# Fitting an antibody to a DapH/DapD/GlmU-related protein

The surface this antibody covers is a stretch of beta strands and adjoining loops on a DapH/DapD/GlmU-related protein from Fusobacteriaceae. It includes a hydrophobic patch around a tryptophan, loops rich in alanine and glycine, and a positively charged end. Every structure and binding effect described here is computed, and none is measured.

Target sequence: MGEVHCDYGYNIKLGENFYSNHNLIILDGAEVIFGDNVFIAPNCCISTAGHPIDVEKRNKGLEYAYPIKIGNNVWIGANVTILPGVTIGDNTVIGAGSVVNRDIPSGVVAVGNPCRVIKR

Starting antibody variable domains: VH: EVQLVESGGGLVQPGGSLRLSCAASEFISFPDLMSWVRQAPGKGLEWVSVIWGDGDTYYADSVKGRFTISRDSSKNTLYLQMNSLRAEDTAVYYCARLDLLYLRYYWGQGTLVTVSS VL: DIQMTQPPSPLFASVGDRVTITCRASQSDYTLPAWYQQKPGKAPKLLIYKTSSLDSGVPSRFSGSGSETEFTLTISSLQPDDFATYYCQQISDNRITFGQGTKVEIK

In silico complex, binder last:
């Protein structure tokens, strides 16, 4: 298991046989839940946290956190970013270099920035 | 570095069969997708078939029912069984691999299939 | 079927020109655009993957951009080695699709 950096740690829930390679970053301001048999390649960022687009609210220090859920048997490629509030379904592969800005269904291969399904 | 080497090309009469092989120099990891791509003389690239990491297969309409893609992981080899060959199947056939874990692309040098009387 | 359309061949250019080749997909739900260079008698060579990432060893004069249904390969200053046929490619709907190719020829 490689180096992991997180905000709190206590908002992270792992299933059985979790594996992450080097430089995993988890911003767990809200819950981050992993199912069983999740494999994560190097240099991934999983962030529940963000700031408002509205300049006035952002300058007042307002921020949000939305939970992330990653299902069972998910394989995440290198240099993947998962954005707040995303759910990744079971048995799914996320290709390297993806930015996951919306939910990904179960049983697919998805890749890209933004991440899109390429195989069902 | 992975190298892909195609073989099995040659001259065949219409209606005949050939099996193409693509040998990989290194272990083929799940969940790579592997594909056959062909190029008829003087024409563009045409996707023929793909096998995904989960074993699912897909075919271009022009070859459906006649061609079968398969993989033998124990031999690091991709196959294309070509039946009921037609003159329009004449092409250089390339083997290609995409490693989705690191987004690495590999191509072979191609093998020529000629379908002629 | 998803179709990808490139400018027709030939595209005439001179050494030093900025060359832009735009590939349009028939649907907006595709991903993983790539660009290939091919010279006669050779296998295709990957230039750009994931829309804008240069493959190892590809000169920095090549760049890629685009989104949705439109993707562009740009050569900032055409060199003699760049006269070739260029193909766009994407993966969607379980399948792989290529554009028809655009041959860049000397003006």
């Amino acid at each position: 298991m490689g180096e992991v950096h997180c905000d709190y740690g206590y908002n992270i829930k792992l299933g059985e046989n979790f594996y992450s390679n080097h430089n995993l970053i988890i911003l767990d301001g809200a819950e981050v839940i992993f199912g069983d048999n999740v494999f994560i390649a190097p240099n991934c960022c999983i962030s529940t946290a963000g700031h408002p687009i509205d300049v006035e609210k952002r300058n007042k220090g307002l921020e949000y956190a939305y939970p992330i859920k990653i299902g069972n048997n998910v394989w995440i490629g290198a240099n993947v970013t998962i954005l707040p509030g995303v759910t990744i379904g079971d048995n799914t592969v996320i290709g390297a270099g993806s930015v996951v800005n919306r939910d990904i269904p179960s049983g697919v291969v998805a890749v890209g920035n933004p991440c899109r399904v390429i195989k069902r | 570095e992975v190298q892909l080497v195609e073989s099995g090309g040659g001259l065949v009469q219409p209606g005949g069969s050939l099996r193409l092989s693509c040998a990989a120099s290194e272990f083929i990891s799940f969940p790579d997708l592997m594909s056959w791509v062909r190029q008829a003389p003087g024409k563009g690239l045409e996707w023929v078939s793909v096998i995904w990491g989960d074993g699912d297969t897909y075919y271009a309409d022009s070859v459906k029912g006649r061609f079968t893609i398969s993989r033998d992981s124990s031999k690091n080899t991709l196959y294309l069984q070509m039946n009921s060959l037609r003159a329009e199947d004449t092409a250089v056939y390339y083997c290609a691999r995409l490693d989705l874990l690191y987004l690495r692309y590999y191509w072979g040098q191609g093998t020529l299939v000629t379908v002629s009387s | 079927d998803i179709q990808m359309t490139q400018p027709p061949s030939p595209l005439f250019a001179s050494v030093g020109d900025r060359v832009t080749i735009t590939c349009r997909a028939s649907q907006s739900d595709y991903t993983l655009p790539a660009w290939y260079q091919q010279k006669p008698g050779k296998a295709p060579k990957l230039l750009i993957y994931k829309t804008s990432s240069l493959d190892s060893g590809v000169p920095s004069r090549f760049s890629g951009s685009g989104s949705e249904t439109e993707f562009t390969l740009t050569i900032s200053s055409l060199q003699p080695d760049d006269f070739a046929t260029y193909y766009c490619q994407q993966i969607s709907d379980n399948r792989i699709t290529f554009g028809q190719g655009t041959k860049v020829e000397i003006k």

Antibody residues carry H: for the heavy chain or L: for the light chain, while target residues have no prefix. Numbering is sequential along each chain. Each mutant is built from, and compared with, the best design so far, called the working design.

## 1. H:Asp56 and L:Ser92

Q: H:Asp56 forms a salt bridge with Lys119, and L:Ser92 grazes Ile118. What happens with glutamate in place of H:Asp56 and leucine in place of L:Ser92?

A: Predicted affinity falls, and the starting design stays. No reliable binding pose emerges. The longer acid may misplace its charge, or leucine may crowd its neighbours.

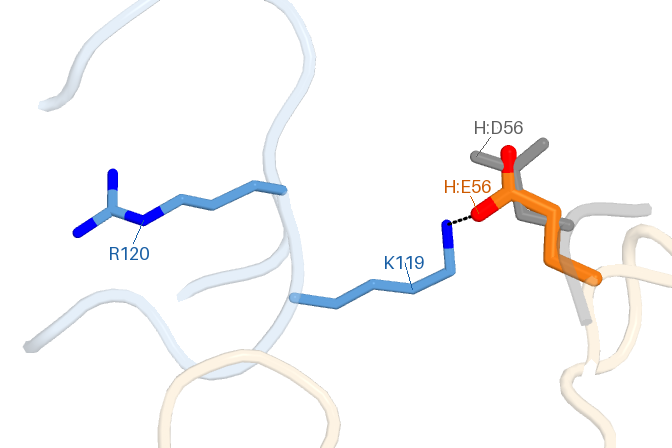
Glutamate (orange) in place of H:Asp56 (gray), with target residues Lys119 and Arg120 in blue. Each close-up shows one of several predicted models, with close polar atoms joined by dashes; the text follows the consensus of the predictions, so the two can differ.

## 2. L:Thr31 and L:Asp93

Q: L:Thr31 rests against Ile118, which L:Asp93 only brushes. What about glycine in place of L:Thr31 and glutamate in place of L:Asp93?

A: Predicted affinity rises, and both swaps enter the working design. L:Glu93 forms a salt bridge with Arg120, while L:Gly31 lightly touches Arg116 and Ile118. Elsewhere, H:Phe30 gains contact with Val109, H:Leu100 with Ile118, and H:Leu103 with Val111. Glutamate's reach may help, and glycine may let the antibody settle closer, but their effects cannot be separated.

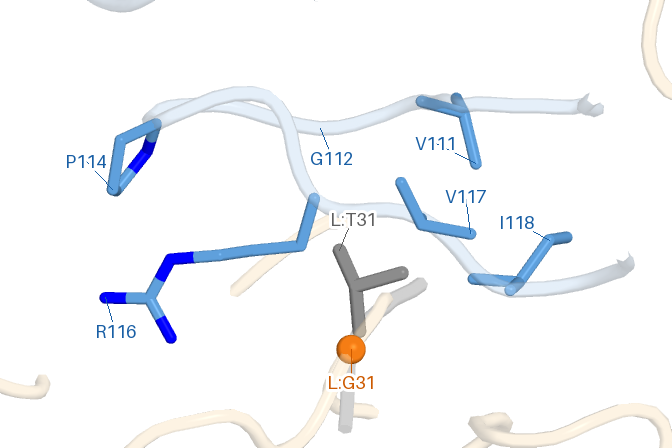
Glycine in place of L:Thr31, near Val111, Arg116 and Ile118.

## 3. L:Tyr30

Q: L:Tyr30 makes only glancing contact with Arg116. Does asparagine in place of L:Tyr30 matter?

A: Predicted affinity falls sharply, so tyrosine stays. The mutant cannot be placed with confidence, and the faint original contact does not explain so large a loss. The ring may help support its own loop.

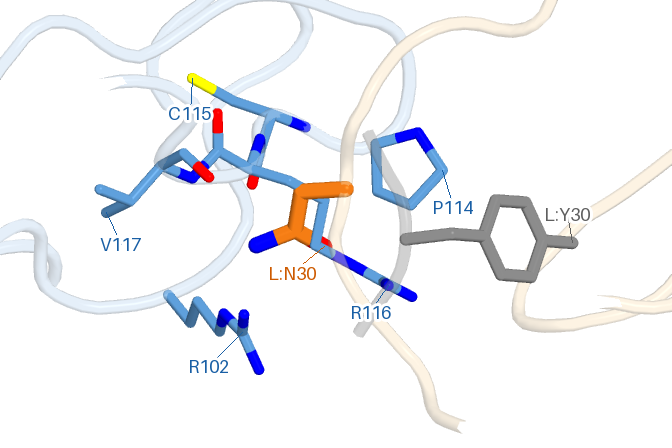
Asparagine in place of L:Tyr30, overlaid on the earlier design's pose near Pro114 and Arg116.

## 4. H:Phe30 and L:Leu32

Q: H:Phe30 lies against Val93 and Val109, and L:Leu32 against Val111. How does the design fare with methionine in place of H:Phe30 and valine in place of L:Leu32?

A: There is a large fall in predicted affinity, and the pair is dropped. No dependable structure shows why. Valine may be too short to reach Val111, though the lost aromatic ring could also matter.

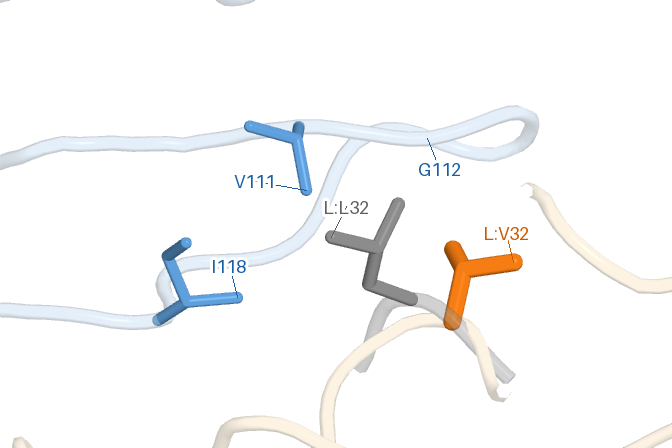
Valine in place of L:Leu32, with Val111, Gly112 and Ile118.

## 5. H:Phe30 and H:Trp52

Q: H:Trp52 covers Ile118 and Lys119, while H:Phe30 still meets Val93 and Val109. What comes of methionine in place of H:Phe30 and phenylalanine in place of H:Trp52?

A: Predicted affinity falls steeply, and neither swap is kept. The pose is uncertain. A smaller ring may cover less of Ile118 and the hydrocarbon stem of Lys119, but methionine could share the blame.

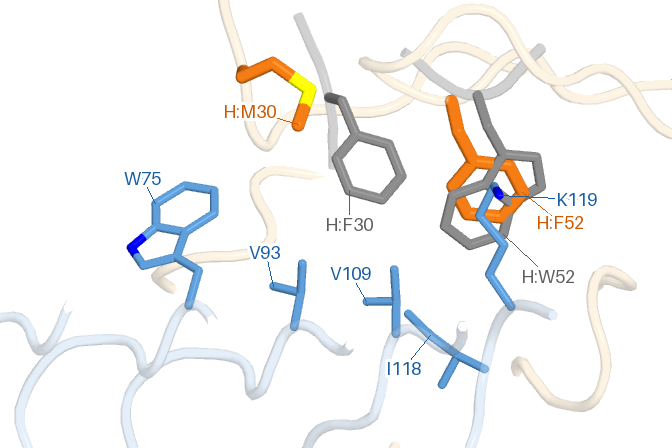
Phenylalanine in place of H:Trp52 and methionine in place of H:Phe30, with Trp75, Val93, Val109, Ile118 and Lys119.

## 6. H:Asp54 and L:Ser28

Q: H:Asp54 makes a salt bridge with Lys119, and L:Ser28 a backbone hydrogen bond to Arg116. What does glutamate in place of each do?

A: The mutant falls far behind in predicted affinity and is set aside, with no trustworthy pose. Negative charge alone is evidently not enough near these basic residues, and the bridge to Lys119 may depend on aspartate's shorter length.

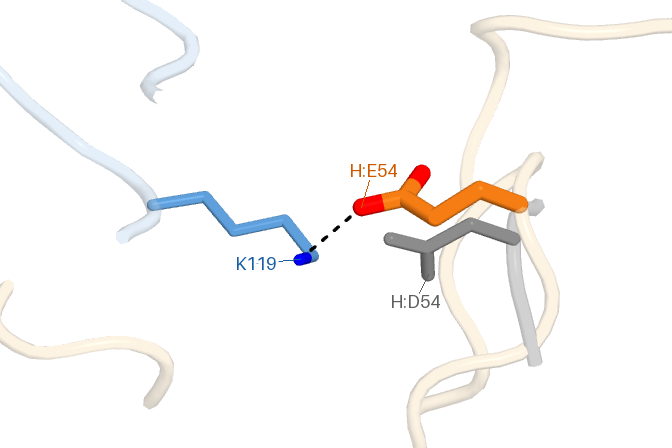
Glutamate in place of H:Asp54, beside Lys119.

## 7. H:Phe30 and H:Pro31

Q: H:Phe30 contacts Val93 and Val109, and H:Pro31 also leans on Val93. What follows from methionine in place of H:Phe30 and alanine in place of H:Pro31?

A: Predicted affinity rises, making this the working design. H:Ala31 sits against Trp75, while H:Met30 skims Trp75 and Val93. H:Trp52 picks up Val109, and H:Leu101 adds Phe39 and Gly77, although H:Leu100 loses Ile118 and L:Lys50 loses Gly112.

Removing a bulky ring and a rigid proline may let the loop resettle around Trp75. Methionine also appears in mutants 4 and 5, so either its partner swaps cause those losses or it needs alanine beside it.

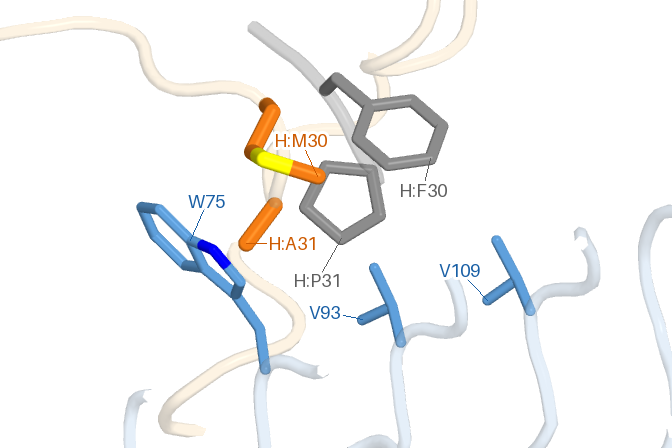
Alanine in place of H:Pro31 and methionine in place of H:Phe30, with Trp75, Val93 and Val109.

## 8. H:Leu101 and H:Leu103

Q: H:Leu101 nestles against Phe39, Trp75 and Gly77, its backbone hydrogen-bonded to that of Ala78, and H:Leu103 touches Ala96. What about methionine in place of H:Leu101 and valine in place of H:Leu103?

A: Predicted affinity falls a long way, and both leucines stay. No convincing complex emerges. Since both replacements are hydrophobic, shape probably matters at one or both positions.

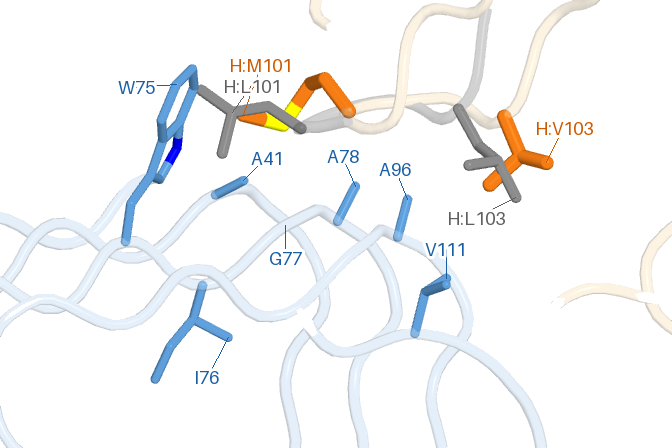
Methionine in place of H:Leu101 and valine in place of H:Leu103, with Trp75, Ala78, Ala96 and Val111.

## 9. H:Met30 and H:Leu101

Q: H:Met30 brushes Trp75 and Val93, and H:Leu101 occupies its niche by Phe39, Trp75 and Gly77. What is the effect of aspartate in place of H:Met30 and tryptophan in place of H:Leu101?

A: Predicted affinity falls, leaving the working design unchanged. H:Trp101 keeps the backbone bond to Ala78 and spreads over Phe39, Ile40, Ala41, Trp75 and Ile76, while H:Leu100 gains Trp75. H:Asp30 finds no lasting contact. A charge beside the hydrophobic patch may cost more than the added packing returns, or the large ring may strain the fit.

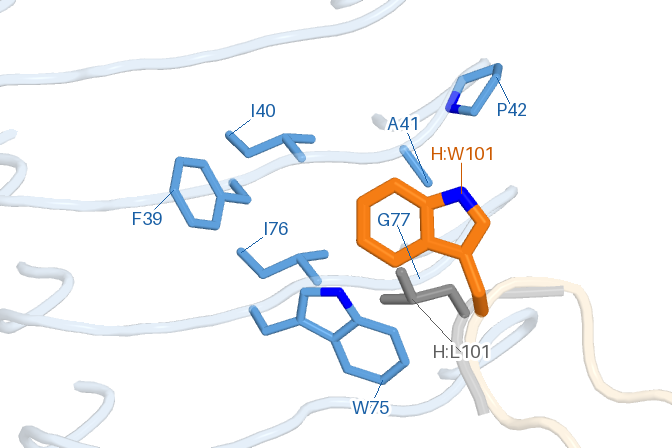
Tryptophan in place of H:Leu101, with Phe39, Ile40, Ala41, Trp75 and Ile76.

## 10. H:Trp52 and L:Leu32

Q: H:Trp52 now spans Val109, Ile118 and Lys119, and L:Leu32 meets Val111. How do alanine in place of H:Trp52 and isoleucine in place of L:Leu32 perform?

A: A steep fall in predicted affinity rules out the pair, and the pose is unresolved. Alanine probably leaves a gap where the ring lies, though isoleucine's different branching may contribute.

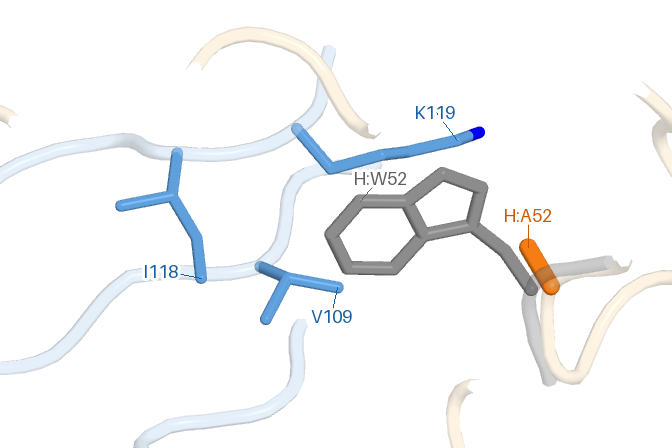
Alanine in place of H:Trp52, overlaid on the earlier design's pose with Val109, Ile118 and Lys119.

## 11. H:Trp52 and L:Ser28

Q: H:Trp52 has the same partners, and L:Ser28 now just grazes Arg116. What happens with glutamate in place of H:Trp52 and tryptophan in place of L:Ser28?

A: Predicted affinity falls heavily, and the mutant, which has no reliable pose, is discarded. Glutamate could in principle pair with Lys119, but it is probably a poor cover for Val109 and Ile118. The added light-chain bulk may also interfere.

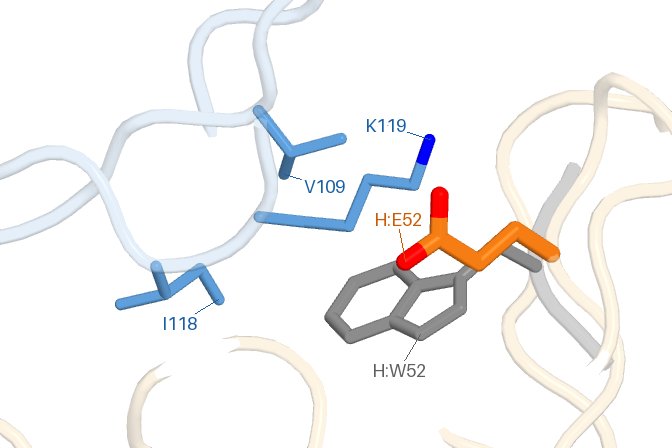
Glutamate in place of H:Trp52, superimposed on the earlier design's pose with Val109, Ile118 and Lys119.

## 12. H:Leu101 and L:Ile91

Q: H:Leu101 contacts Phe39, Trp75 and Gly77, while L:Ile91 presses on Ile118. What results from methionine in place of H:Leu101 and serine in place of L:Ile91?

A: Predicted affinity falls sharply, and neither swap carries forward. The new contacts are uncertain. Methionine here is shared with mutant 8, which makes it suspect, but serine also removes hydrophobic surface next to Ile118.

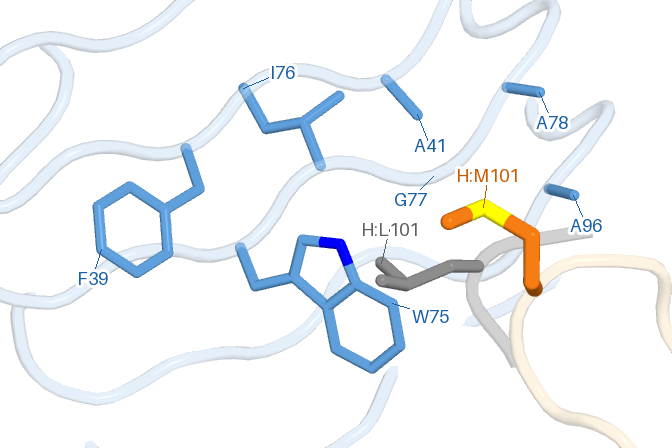
Methionine in place of H:Leu101, with Phe39, Trp75, Gly77 and Ala78.

## 13. H:Ser29

Q: H:Ser29 only just reaches Trp75. What does threonine in place of H:Ser29 change?

A: Predicted affinity rises, and the swap joins the working design. H:Thr29 now packs against Trp75. This lone swap earns the credit, probably because its extra methyl group meets the ring while the hydroxyl is retained.

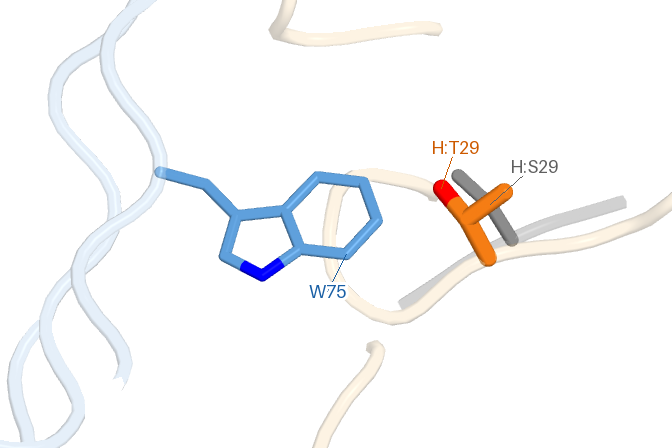
Threonine in place of H:Ser29, beside Trp75.

## 14. H:Leu100 and H:Leu101

Q: H:Leu100 rests on Val93 and Val109, and H:Leu101 on Phe39, Trp75 and Gly77, with backbone hydrogen bonds to Ala96 and Ala78 respectively. What about methionine in place of H:Leu100 and tryptophan in place of H:Leu101?

A: The fall in predicted affinity is large, so the leucines remain. No clear pose emerges. Reshaping both neighbours may disturb a loop that lies directly against the target's backbone.

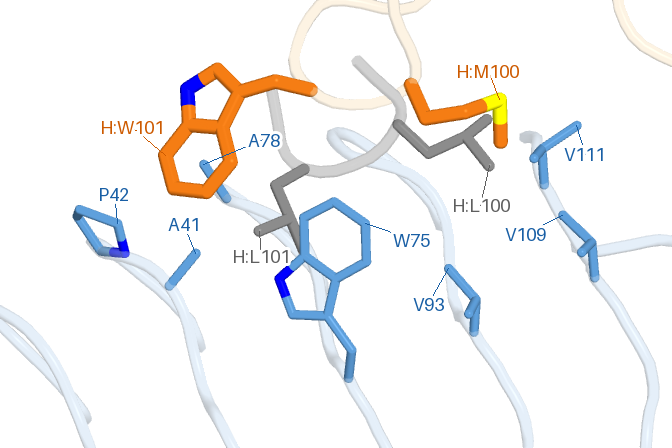
Tryptophan in place of H:Leu101 and methionine in place of H:Leu100, with Trp75, Ala78, Val93 and Val109.

## The final design

Mutant 13 is the best overall, with a confidently modelled interface and predicted affinity far above the start. It carries H:Thr29, H:Met30, H:Ala31, L:Gly31 and L:Glu93.

Final sequence: VH: EVQLVESGGGLVQPGGSLRLSCAASEFITMADLMSWVRQAPGKGLEWVSVIWGDGDTYYADSVKGRFTISRDSSKNTLYLQMNSLRAEDTAVYYCARLDLLYLRYYWGQGTLVTVSS VL: DIQMTQPPSPLFASVGDRVTITCRASQSDYGLPAWYQQKPGKAPKLLIYKTSSLDSGVPSRFSGSGSETEFTLTISSLQPDDFATYYCQQISENRITFGQGTKVEIK

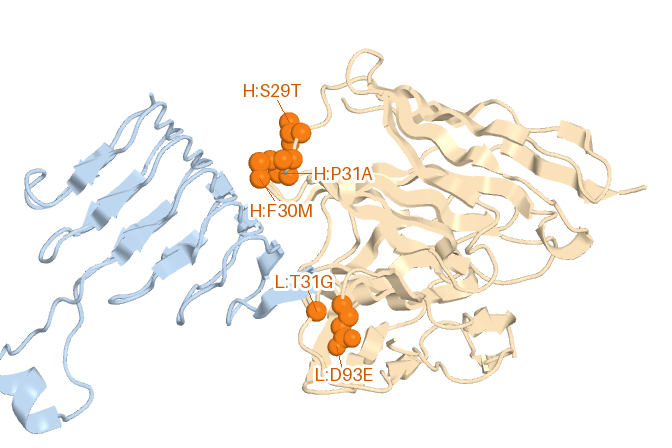
The final complex, with the target pale blue, the antibody pale orange and side chains that differ from the start as orange spheres.

## What this target wants

The predictions favor closely fitted hydrophobic side chains at the centre: H:Leu100 on Val93 and Val109, H:Leu101 by Phe39 and Trp75, and H:Leu103 and L:Leu32 on Val111. Around Trp75, they favor H:Thr29 and the pairing of H:Met30 with H:Ala31.

At the basic end, they favor aromatic rings, with H:Trp52 over Val109, Ile118 and Lys119, and L:Tyr30 against Arg116. The short acids H:Asp54 and H:Asp56 pair with Lys119, and L:Asn94 hydrogen-bonds to the backbone of Ile118 and Arg120. L:Gly31 and L:Glu93 help as a pair, although the final model shows the glutamate in a backbone bond with Ile118 rather than its earlier salt bridge.

The predictions argue against shrinking those rings, lengthening the acids at Lys119, reshaping the central leucines or putting charge beside Trp75. Most of these cautions come from paired swaps, so they are firmer for the combinations than for any single position.